# Editing a nanobody against an RlpA-like protein

Target, a bacterial RlpA-like double-psi beta-barrel domain-containing protein: MTKSTLVLATAALFLGASATQSQAQSRSGRAAYNLPSRHMTTAARYEPIGSILKVTNPHTGKTITVRVDGRGPYNGNRILDLSTGSFKALYGSLGRGVGPVKYTVIKRGK

Starting nanobody, numbered sequentially along its chain: EVQLVESGGGLVQAGGSLRLSCVASGITISSRDMAWYRQPPGNERDWVATISGGKTDYADSVKGRFTVSRDNAKNTLYLQMNSLEPEDTATYYCWDYSRRIWGQGTLVTVSS

Modelled complex:
């Protein structure tokens, strides 16, 4: 009962206590790279600038933390465009070009 | 083959304006996800703006001053830069998300 009444606030996005839980987004798709940088960053399709993502290679379980510093791509099935440093950390090298990815949002940017 | 070639950079005084061009060959740009990035001297390359169809997004530092657009007939992406500041000094690069290619860059120097 309490759970149904409190969780009925799923439409309300947890006005007080529940808001933080419903904002944790998890997404799957593909990642490529563009920035020649050692910094742990990415362009993102869905997440605003300044977001912090916990990014996982679903085939190996390797996980990295990156900051969103750009937007795009918006077409196709790529959801992230990692820096070269991030891509190497996640997949071991740049050679594959594009890889499977999933992430959760640790902190939403503005 | 596929190339992006930026031009229009140069020396300009603070408060001035420049329009950068990125001419594409080997691809048609009309609906593609494309972006402008810039690399300040001695720094990493930073995102400036993205265009996808009619949608545009801008970095906070350039919002209201820079406008990205394209001319499909000329297969050219533009970056109109107004109210330039010394902090806008950088090499500006055109990026195509689909083909994953950069242009060679064009240098913009803003003097105070």
């Amino acid at each position: 009962m309490t759970k149904s009444t409190l969780v009925l606030a799923t439409a309300a996005l947890f006005l007080g206590a529940s808001a933080t839980q419903s904002q944790a987004q998890s997404r799957s798709g593909r990642a490529a790279y563009n920035l020649p940088s050692r910094h742990m960053t990415t362009a993102a399709r869905y997440e605003p600038i300044g977001s912090i993502l916990k990014v996982t290679n679903p085939h190996t379980g390797k996980t990295i933390t990156v900051r969103v510093d750009g937007r795009g791509p918006y077409n196709g099935n790529r959801i992230l465009d990692l820096s070269t440093g991030s891509f190497k950390a996640l997949y071991g090298s740049l050679g594959r070009g594009v890889g499977p990815v999933k992430y959760t949002v640790i902190k939403r940017g503005k | 083959e596929v190339q992006l070639v930026e031009s229009g950079g140069g020396l300009v005084q603070a408060g001035g304006s420049l329009r950068l061009s990125c001419v594409a060959s080997g691809i048609t740009i009309s609906s593609r996800d494309m972006a402008w990035y810039r690399q300040p001297p001695g720094n990493e390359r930073d995102w400036v703006a993205t265009i996808s169809g009619g949608k545009t997004d801008y970095a906070d530092s350039v919002k209201g001053r820079f406008t990205v657009s394209r001319d499909n007939a000329k297969n050219t992406l533009y970056l109109q830069m107004n109210s330039l500041e010394p902090e806008d000094t950088a090499t500006y690069y055109c990026w195509d998300y689909s083909r994953r290619i950069w242009g060679q860059g064009t240098l913009v120097t803003v003097s105070s």

All structures and changes in binding here are computed, not measured.

1. Q: Do glycine in place of Ser31, leucine in place of Asp33 and arginine in place of Tyr97 weaken or strengthen the binder's grip? A: They greatly weaken the predicted grip. In the starting binder, Asp33 hydrogen-bonds to target Tyr74 and Asn75, while Tyr97 lies against target Gly72, Pro73 and Asp81. Binder Ser31 only grazes the target. The mutant cannot be placed reliably, and no single edit can be blamed.

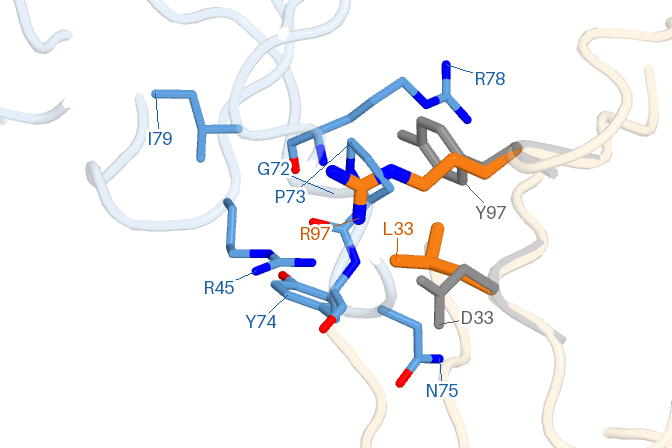
Arginine in place of Tyr97 and leucine in place of Asp33, overlaid on the earlier pose near target Pro73, Tyr74 and Asn75, with old side chains gray, new ones orange and target residues blue. These views use one predicted model apiece and draw its polar contacts as dashes; only those that persist from model to model count as bonds in the text.

2. Q: With serine in place of Thr50, glutamate in place of Asp57 and leucine in place of Tyr97, would the binder hold on more firmly? A: No, far less firmly, by prediction. Binder Thr50 and Asp57, in the CDR2 loop, both meet target Arg71 and Tyr74. Resizing them while removing the ring at 97 may spoil the fit, but no dependable pose emerges. The starting design remains the current lead.

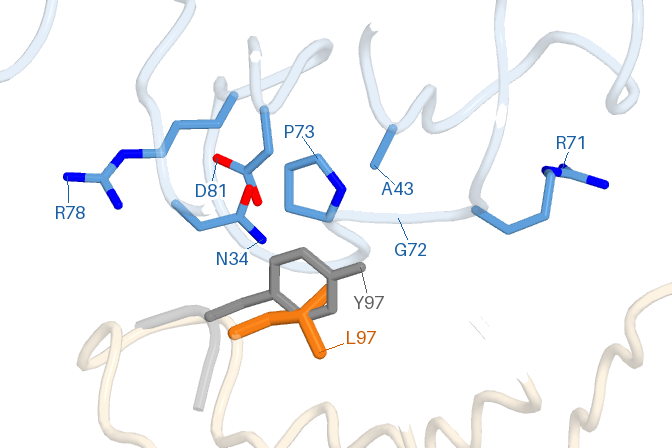
Leucine in place of Tyr97, near target Gly72, Pro73 and Asp81.

3. Q: How would isoleucine in place of Thr50, asparagine in place of Trp95 and asparagine in place of Tyr97 change the interaction? A: They are predicted to strengthen it. Binder position 50 trades a hydrogen bond to the target's Arg71 backbone for packing against target Arg71 and Tyr74. In CDR3, both new asparagines hydrogen-bond to target Asn34, and elsewhere binder Asp57 gains a salt bridge to target Arg71. The edits share the credit, and all pass into the current lead.

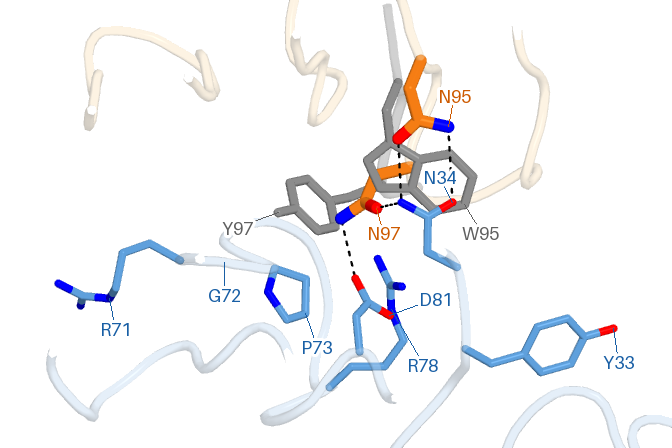
Asparagines in place of Trp95 and Tyr97, near target Asn34, Pro73 and Asp81.

4. Q: For the mutant with threonine in place of Ile50, which way does binding move? A: Sharply downward, in the prediction. Threonine still touches target Tyr74 but loses the packing against target Arg71, and its original hydrogen bond does not return. This reversal isolates position 50 and suggests that, in this background, a larger nonpolar side chain better fits the target's ring and arginine stem. Ile50 stays.

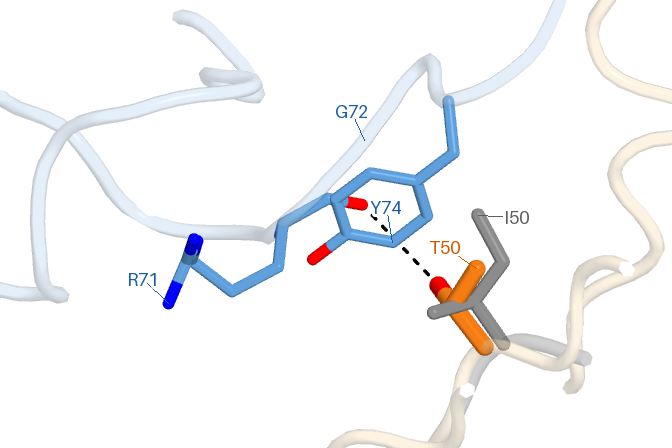
Threonine in place of Ile50, beside target Arg71, Gly72 and Tyr74.

5. Q: Do tryptophan in place of Asn95, tyrosine in place of Asn97 and glycine in place of Ser98 give stronger binding than the current lead's? A: No, predicted binding is much weaker. The edits remove both asparagines that bond to target Asn34, along with a serine that brushes target Arg78. With no trustworthy pose, the effects of added bulk and a possibly looser loop cannot be separated.

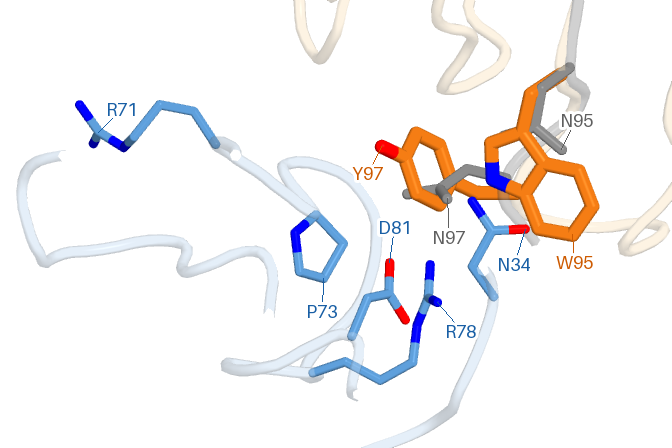
Tryptophan in place of Asn95 and tyrosine in place of Asn97, overlaid on the earlier pose near target Asn34 and Pro73.

6. Q: Does tyrosine in place of Asn97, alone, weaken or strengthen the grip? A: It greatly weakens the computed grip. Binder Asn97 hydrogen-bonds to target Asn34 in the current lead, whereas the mutant finds no convincing placement. Tyrosine fits here in the starting design, so the surrounding sequence probably matters, though the contacts do not show how.

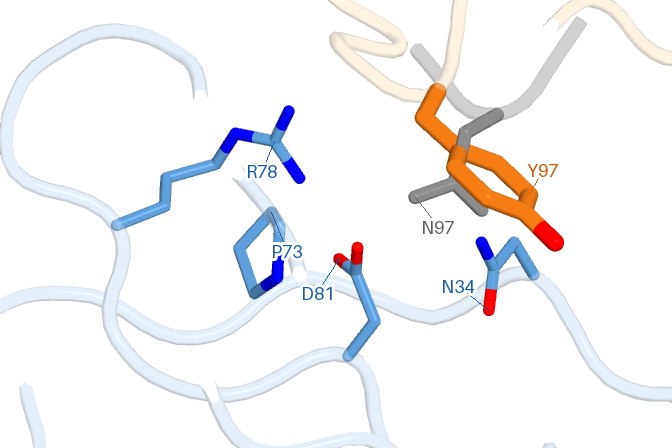
Tyrosine in place of Asn97, near target Asn34, Pro73 and Asp81.

7. Q: With leucine in place of Asp33, would the binder hold on more firmly? A: No, it is expected to hold far less firmly. This CDR1 aspartate hydrogen-bonds to the target's backbone at Tyr74 and Asn75, and to that asparagine's side chain. Leucine has a similar branched shape but no side-chain oxygen to accept those bonds, which plausibly explains why the mutant has no reliable pose.

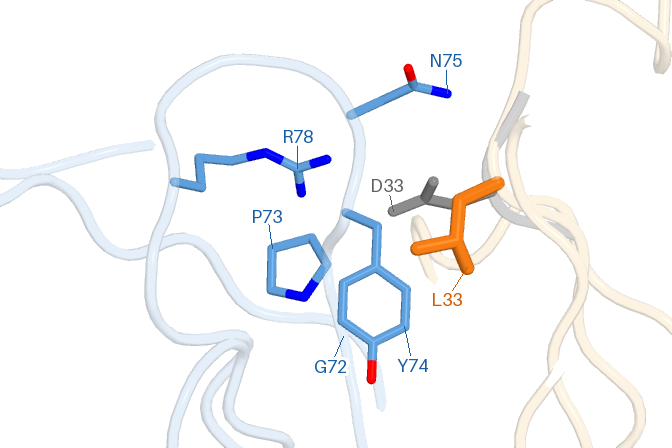
Leucine in place of Asp33, overlaid on the earlier pose beside target Pro73, Tyr74 and Asn75.

8. Q: How would glycine in place of Ser52 change the interaction? A: It would strengthen it, according to the prediction. Serine rests against target Tyr74, while glycine only skims target Tyr74 and Asn75. Some contacts elsewhere also disappear, so the contacts do not explain the gain. Extra room or backbone freedom may help CDR2 settle beside the target's ring. Gly52 joins the current lead.

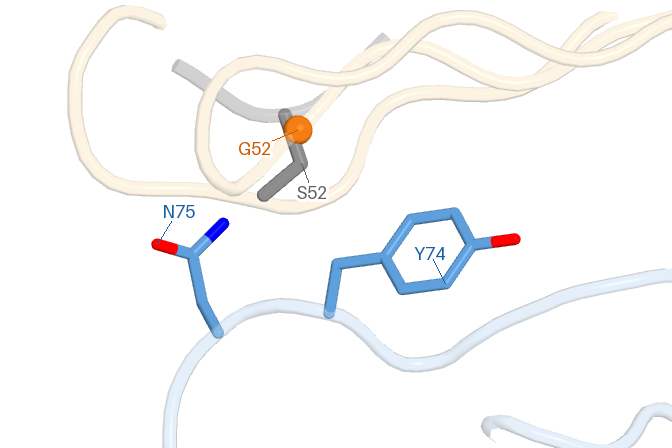
Glycine in place of Ser52, beside target Tyr74 and Asn75.

9. Q: For arginine in place of Tyr58, what is the direction of any change in binding? A: No clear change is predicted. Binder Tyr58 has no consistent contact with the target, and arginine scarcely reaches target Ile49. The position seems too peripheral for the new charge to matter, and the edit is not kept.

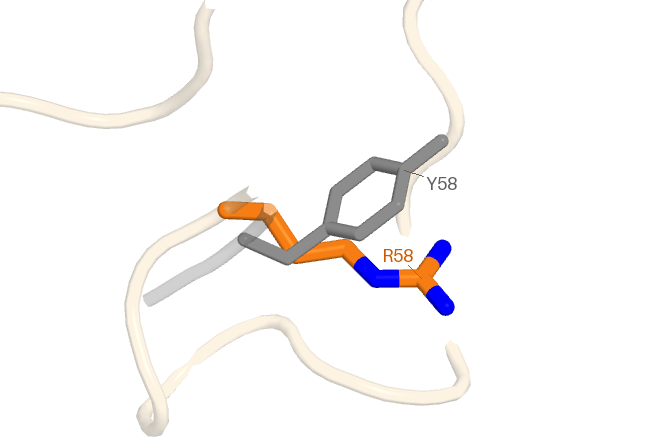
Arginine in place of Tyr58, with no target residue near enough to draw.

10. Q: Do methionine in place of Gly52, serine in place of Gly53 and leucine in place of Arg100 bring stronger binding? A: No, modelled binding weakens severely, with no credible pose. Both binder glycines sit close to target Tyr74 and Asn75, and binder Arg100 hydrogen-bonds to the backbone of target Tyr33. Crowding in CDR2 or loss of that bond could each contribute.

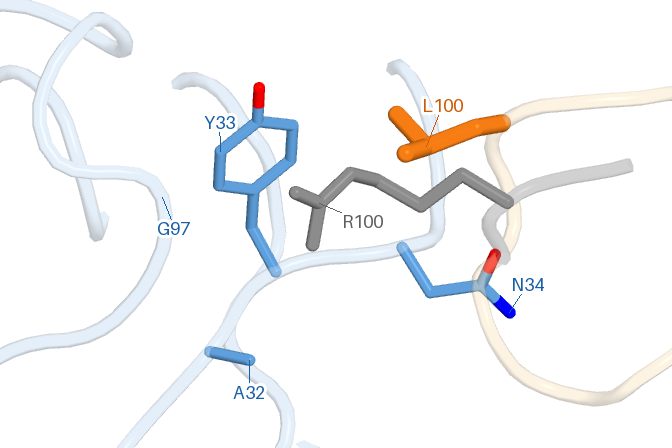
Leucine in place of Arg100, overlaid on the earlier pose near target Tyr33, Asn34 and Gly97.

11. Q: Does tyrosine in place of Ser31 weaken or strengthen the grip? A: Neither, as the predicted grip is essentially unchanged. A glancing contact with target Asn75 becomes a hydrogen bond, but it comes from the binder's backbone. The ring itself finds no partner, which may be why it adds nothing. Ser31 stays.

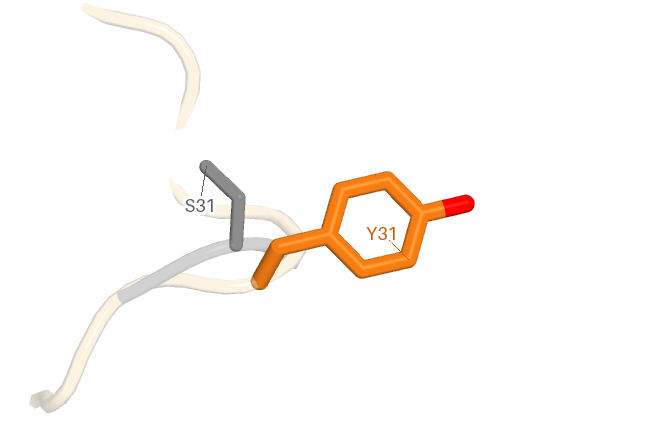
Tyrosine in place of Ser31, with no target residue close enough to show.

12. Q: With arginine in place of Asp33, would the binder hold on more firmly? A: No, the computed hold is far weaker, and its geometry is uncertain. A short hydrogen-bond acceptor facing target Tyr74 and Asn75 becomes a long, positive donor. Together with the leucine result, this suggests that the target loop needs aspartate's compact, accepting chemistry.

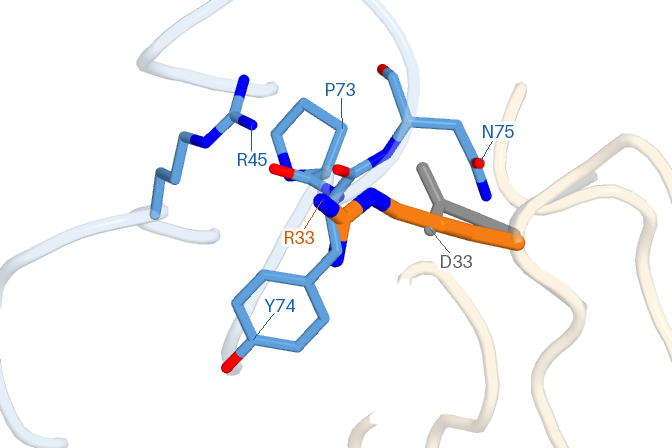
Arginine in place of Asp33, overlaid on the earlier pose near target Arg45, Tyr74 and Asn75.

13. Q: How would serine in place of Asp33, valine in place of Asn97 and methionine in place of Arg100 change the interaction? A: They are predicted to weaken it greatly. Each replaces a hydrogen-bonding binder residue: Asp33 engages target Tyr74 and Asn75, Asn97 now engages target Asp81, and Arg100 engages target Tyr33. The mutant cannot be positioned with confidence, and each edit's share of the loss is unknown.

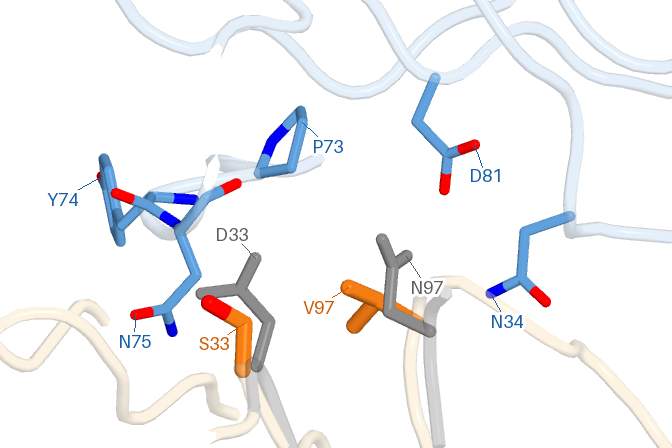
Serine in place of Asp33 and valine in place of Asn97, overlaid on the earlier pose near target Tyr74, Asn75 and Asp81.

14. Q: For tyrosine in place of Asn97 in the current lead, which way does binding move? A: Upward, as predicted binding improves. The bond to target Asp81 goes, but the ring lies against target Gly72 and Pro73, its hydroxyl bonds to the target's Arg71 backbone, and its own backbone bonds to target Asn34. This sequence differs from mutant 6 only by Gly52, so that glycine appears to let the binder accommodate the tyrosine, although the mechanism is unclear. Tyr97 is carried forward.

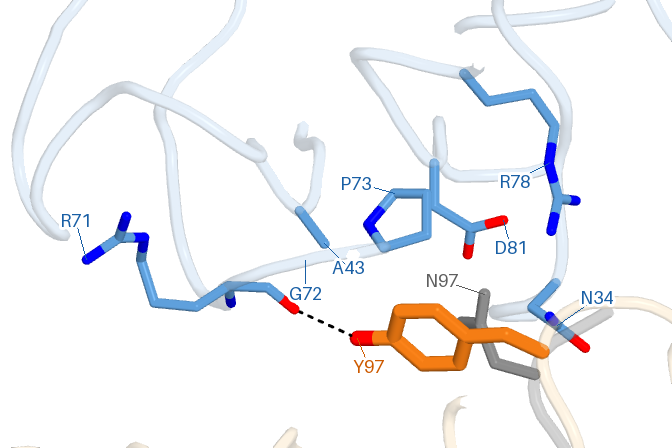
Tyrosine in place of Asn97, near target Asn34, Arg71, Gly72 and Pro73.

15. Q: Does serine in place of Arg32 bring stronger binding than the current lead's? A: No, predicted binding is about equal. Arginine only grazes target Asn75, and serine bonds to it through the binder's backbone. As at position 31, the side chain seems to matter little. Arg32 stays.

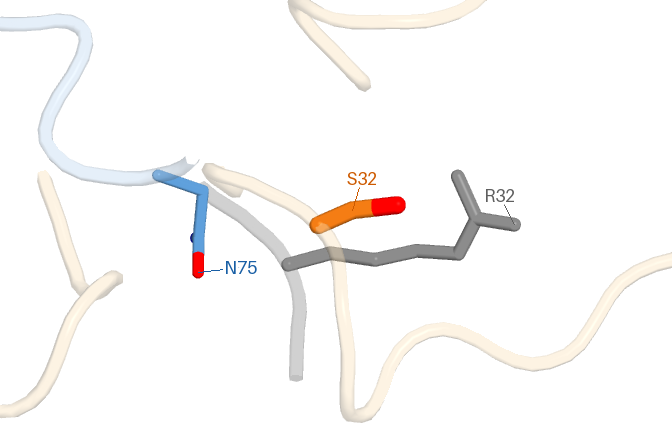
Serine in place of Arg32, beside target Asn75.

16. Q: Do lysine in place of Arg32, serine in place of Gly53 and glutamine in place of Arg100 weaken or strengthen the grip? A: Neither, since the modelled grip hardly changes. Lysine remains marginal, and serine adds packing against target Tyr74. Glutamine loses the bond to target Gly97 but keeps the packing and hydrogen bond at target Tyr33, suggesting that position 100 can do without a positive charge. None of the edits is kept.

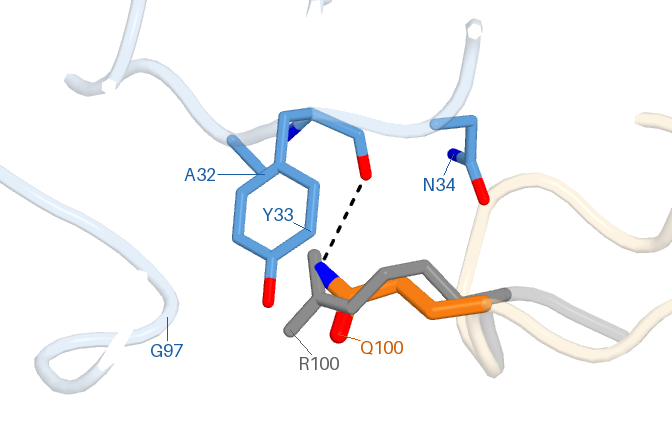
Glutamine in place of Arg100, near target Tyr33, Asn34 and Gly97.

17. Q: With threonine in place of Arg32, valine in place of Gly53 and tryptophan in place of Tyr97, would the binder hold on more firmly? A: No, about as firmly as before, by prediction. Threonine and valine merely brush target Asn75. Tryptophan still covers target Gly72 and Pro73 and adds packing against target Asn34, Ala43 and Asp81, but lacks the bond to target Arg71. Binder Asp33 also loses its bond to the side chain of target Asn75. Gains and losses may cancel, and the current lead stands.

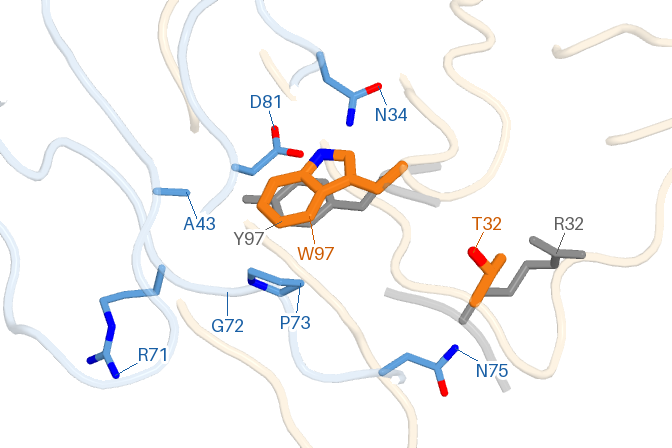
Tryptophan in place of Tyr97 and threonine in place of Arg32, near target Asn34, Pro73 and Asn75.

18. Q: How would tryptophan in place of Asn95 change the interaction? A: It is expected to weaken it greatly. Tryptophan swaps the hydrogen bond to target Asn34 for packing, and bonds to target Asp81 instead. Binder Tyr97 and Arg100 also lose their contacts with target Asn34. New bonds form elsewhere, so the contacts are not decisive, but the bulky ring may disturb how CDR3 fits around that target asparagine.

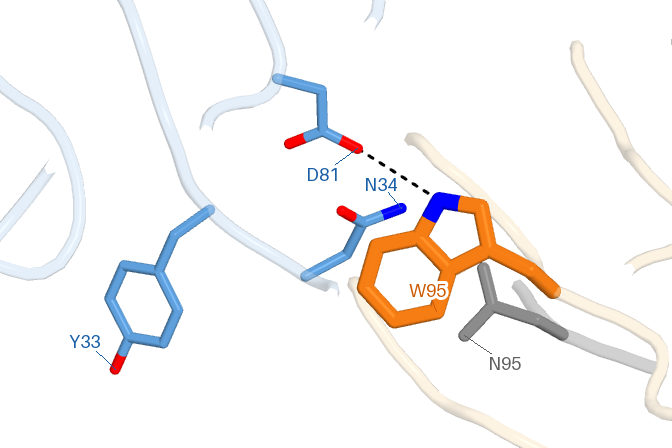
Tryptophan in place of Asn95, near target Tyr33, Asn34 and Asp81.

19. Q: For leucine in place of Tyr97, which way does binding move? A: Downward, as predicted binding deteriorates. Leucine retains contact with target Pro73 but loses target Gly72 and the hydrogen bonds to target Asn34 and Arg71. Nonpolar bulk apparently replaces only part of what the flat ring and its hydroxyl supply, and Tyr97 stays.

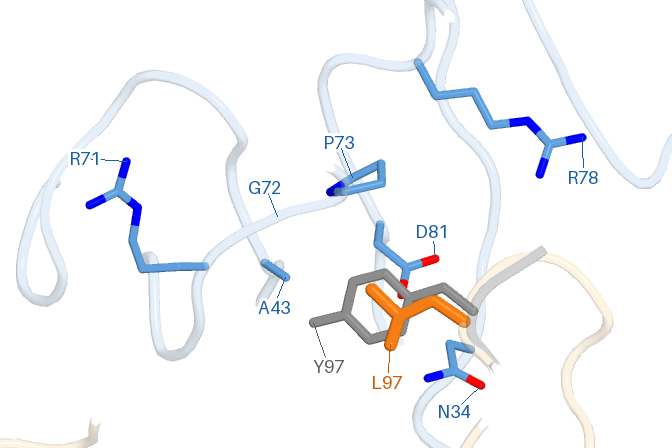
Leucine in place of Tyr97, near target Asn34, Arg71, Gly72 and Pro73.

The best design overall is mutant 14: EVQLVESGGGLVQAGGSLRLSCVASGITISSRDMAWYRQPPGNERDWVAIIGGGKTDYADSVKGRFTVSRDNAKNTLYLQMNSLEPEDTATYYCNDYSRRIWGQGTLVTVSS

It carries isoleucine in place of Thr50, glycine in place of Ser52 and asparagine in place of Trp95, with Tyr97 restored. Its interface is modelled with confidence, and its predicted binding is far better than the starting design's.

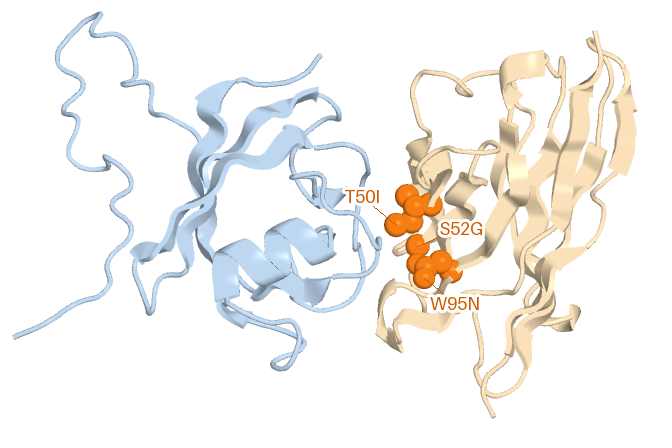
The whole final complex, with the target pale blue, the binder pale orange and side chains that differ from the start as orange spheres.

The predictions favor a binder that grips the target loop from Arg71 to Asn75 while also engaging target Asn34. On the binder, that means aspartate at 33 to accept hydrogen bonds from the loop, nonpolar isoleucine at 50 against target Arg71 and Tyr74, glycine at 52, and a small polar asparagine at 95 facing target Asn34. With Gly52 present, they favor an aromatic ring at 97 over target Gly72 and Pro73. Arginine or, apparently, glutamine at 100 can reach the target's Tyr33 backbone. Binder Asp57 and the framework residues Tyr37, Arg45, Trp47 and Trp102 also line the interface, though none is tested alone.

The edits tried at binder positions 31, 32, 53 and 58 offer no predicted gain. The predictions argue against leucine or arginine at 33, a return to threonine at 50 or tryptophan at 95, and leucine at 97. They also caution against assuming that an edit behaves alike in every background, since tyrosine at 97 hurts or helps depending on the residue at 52.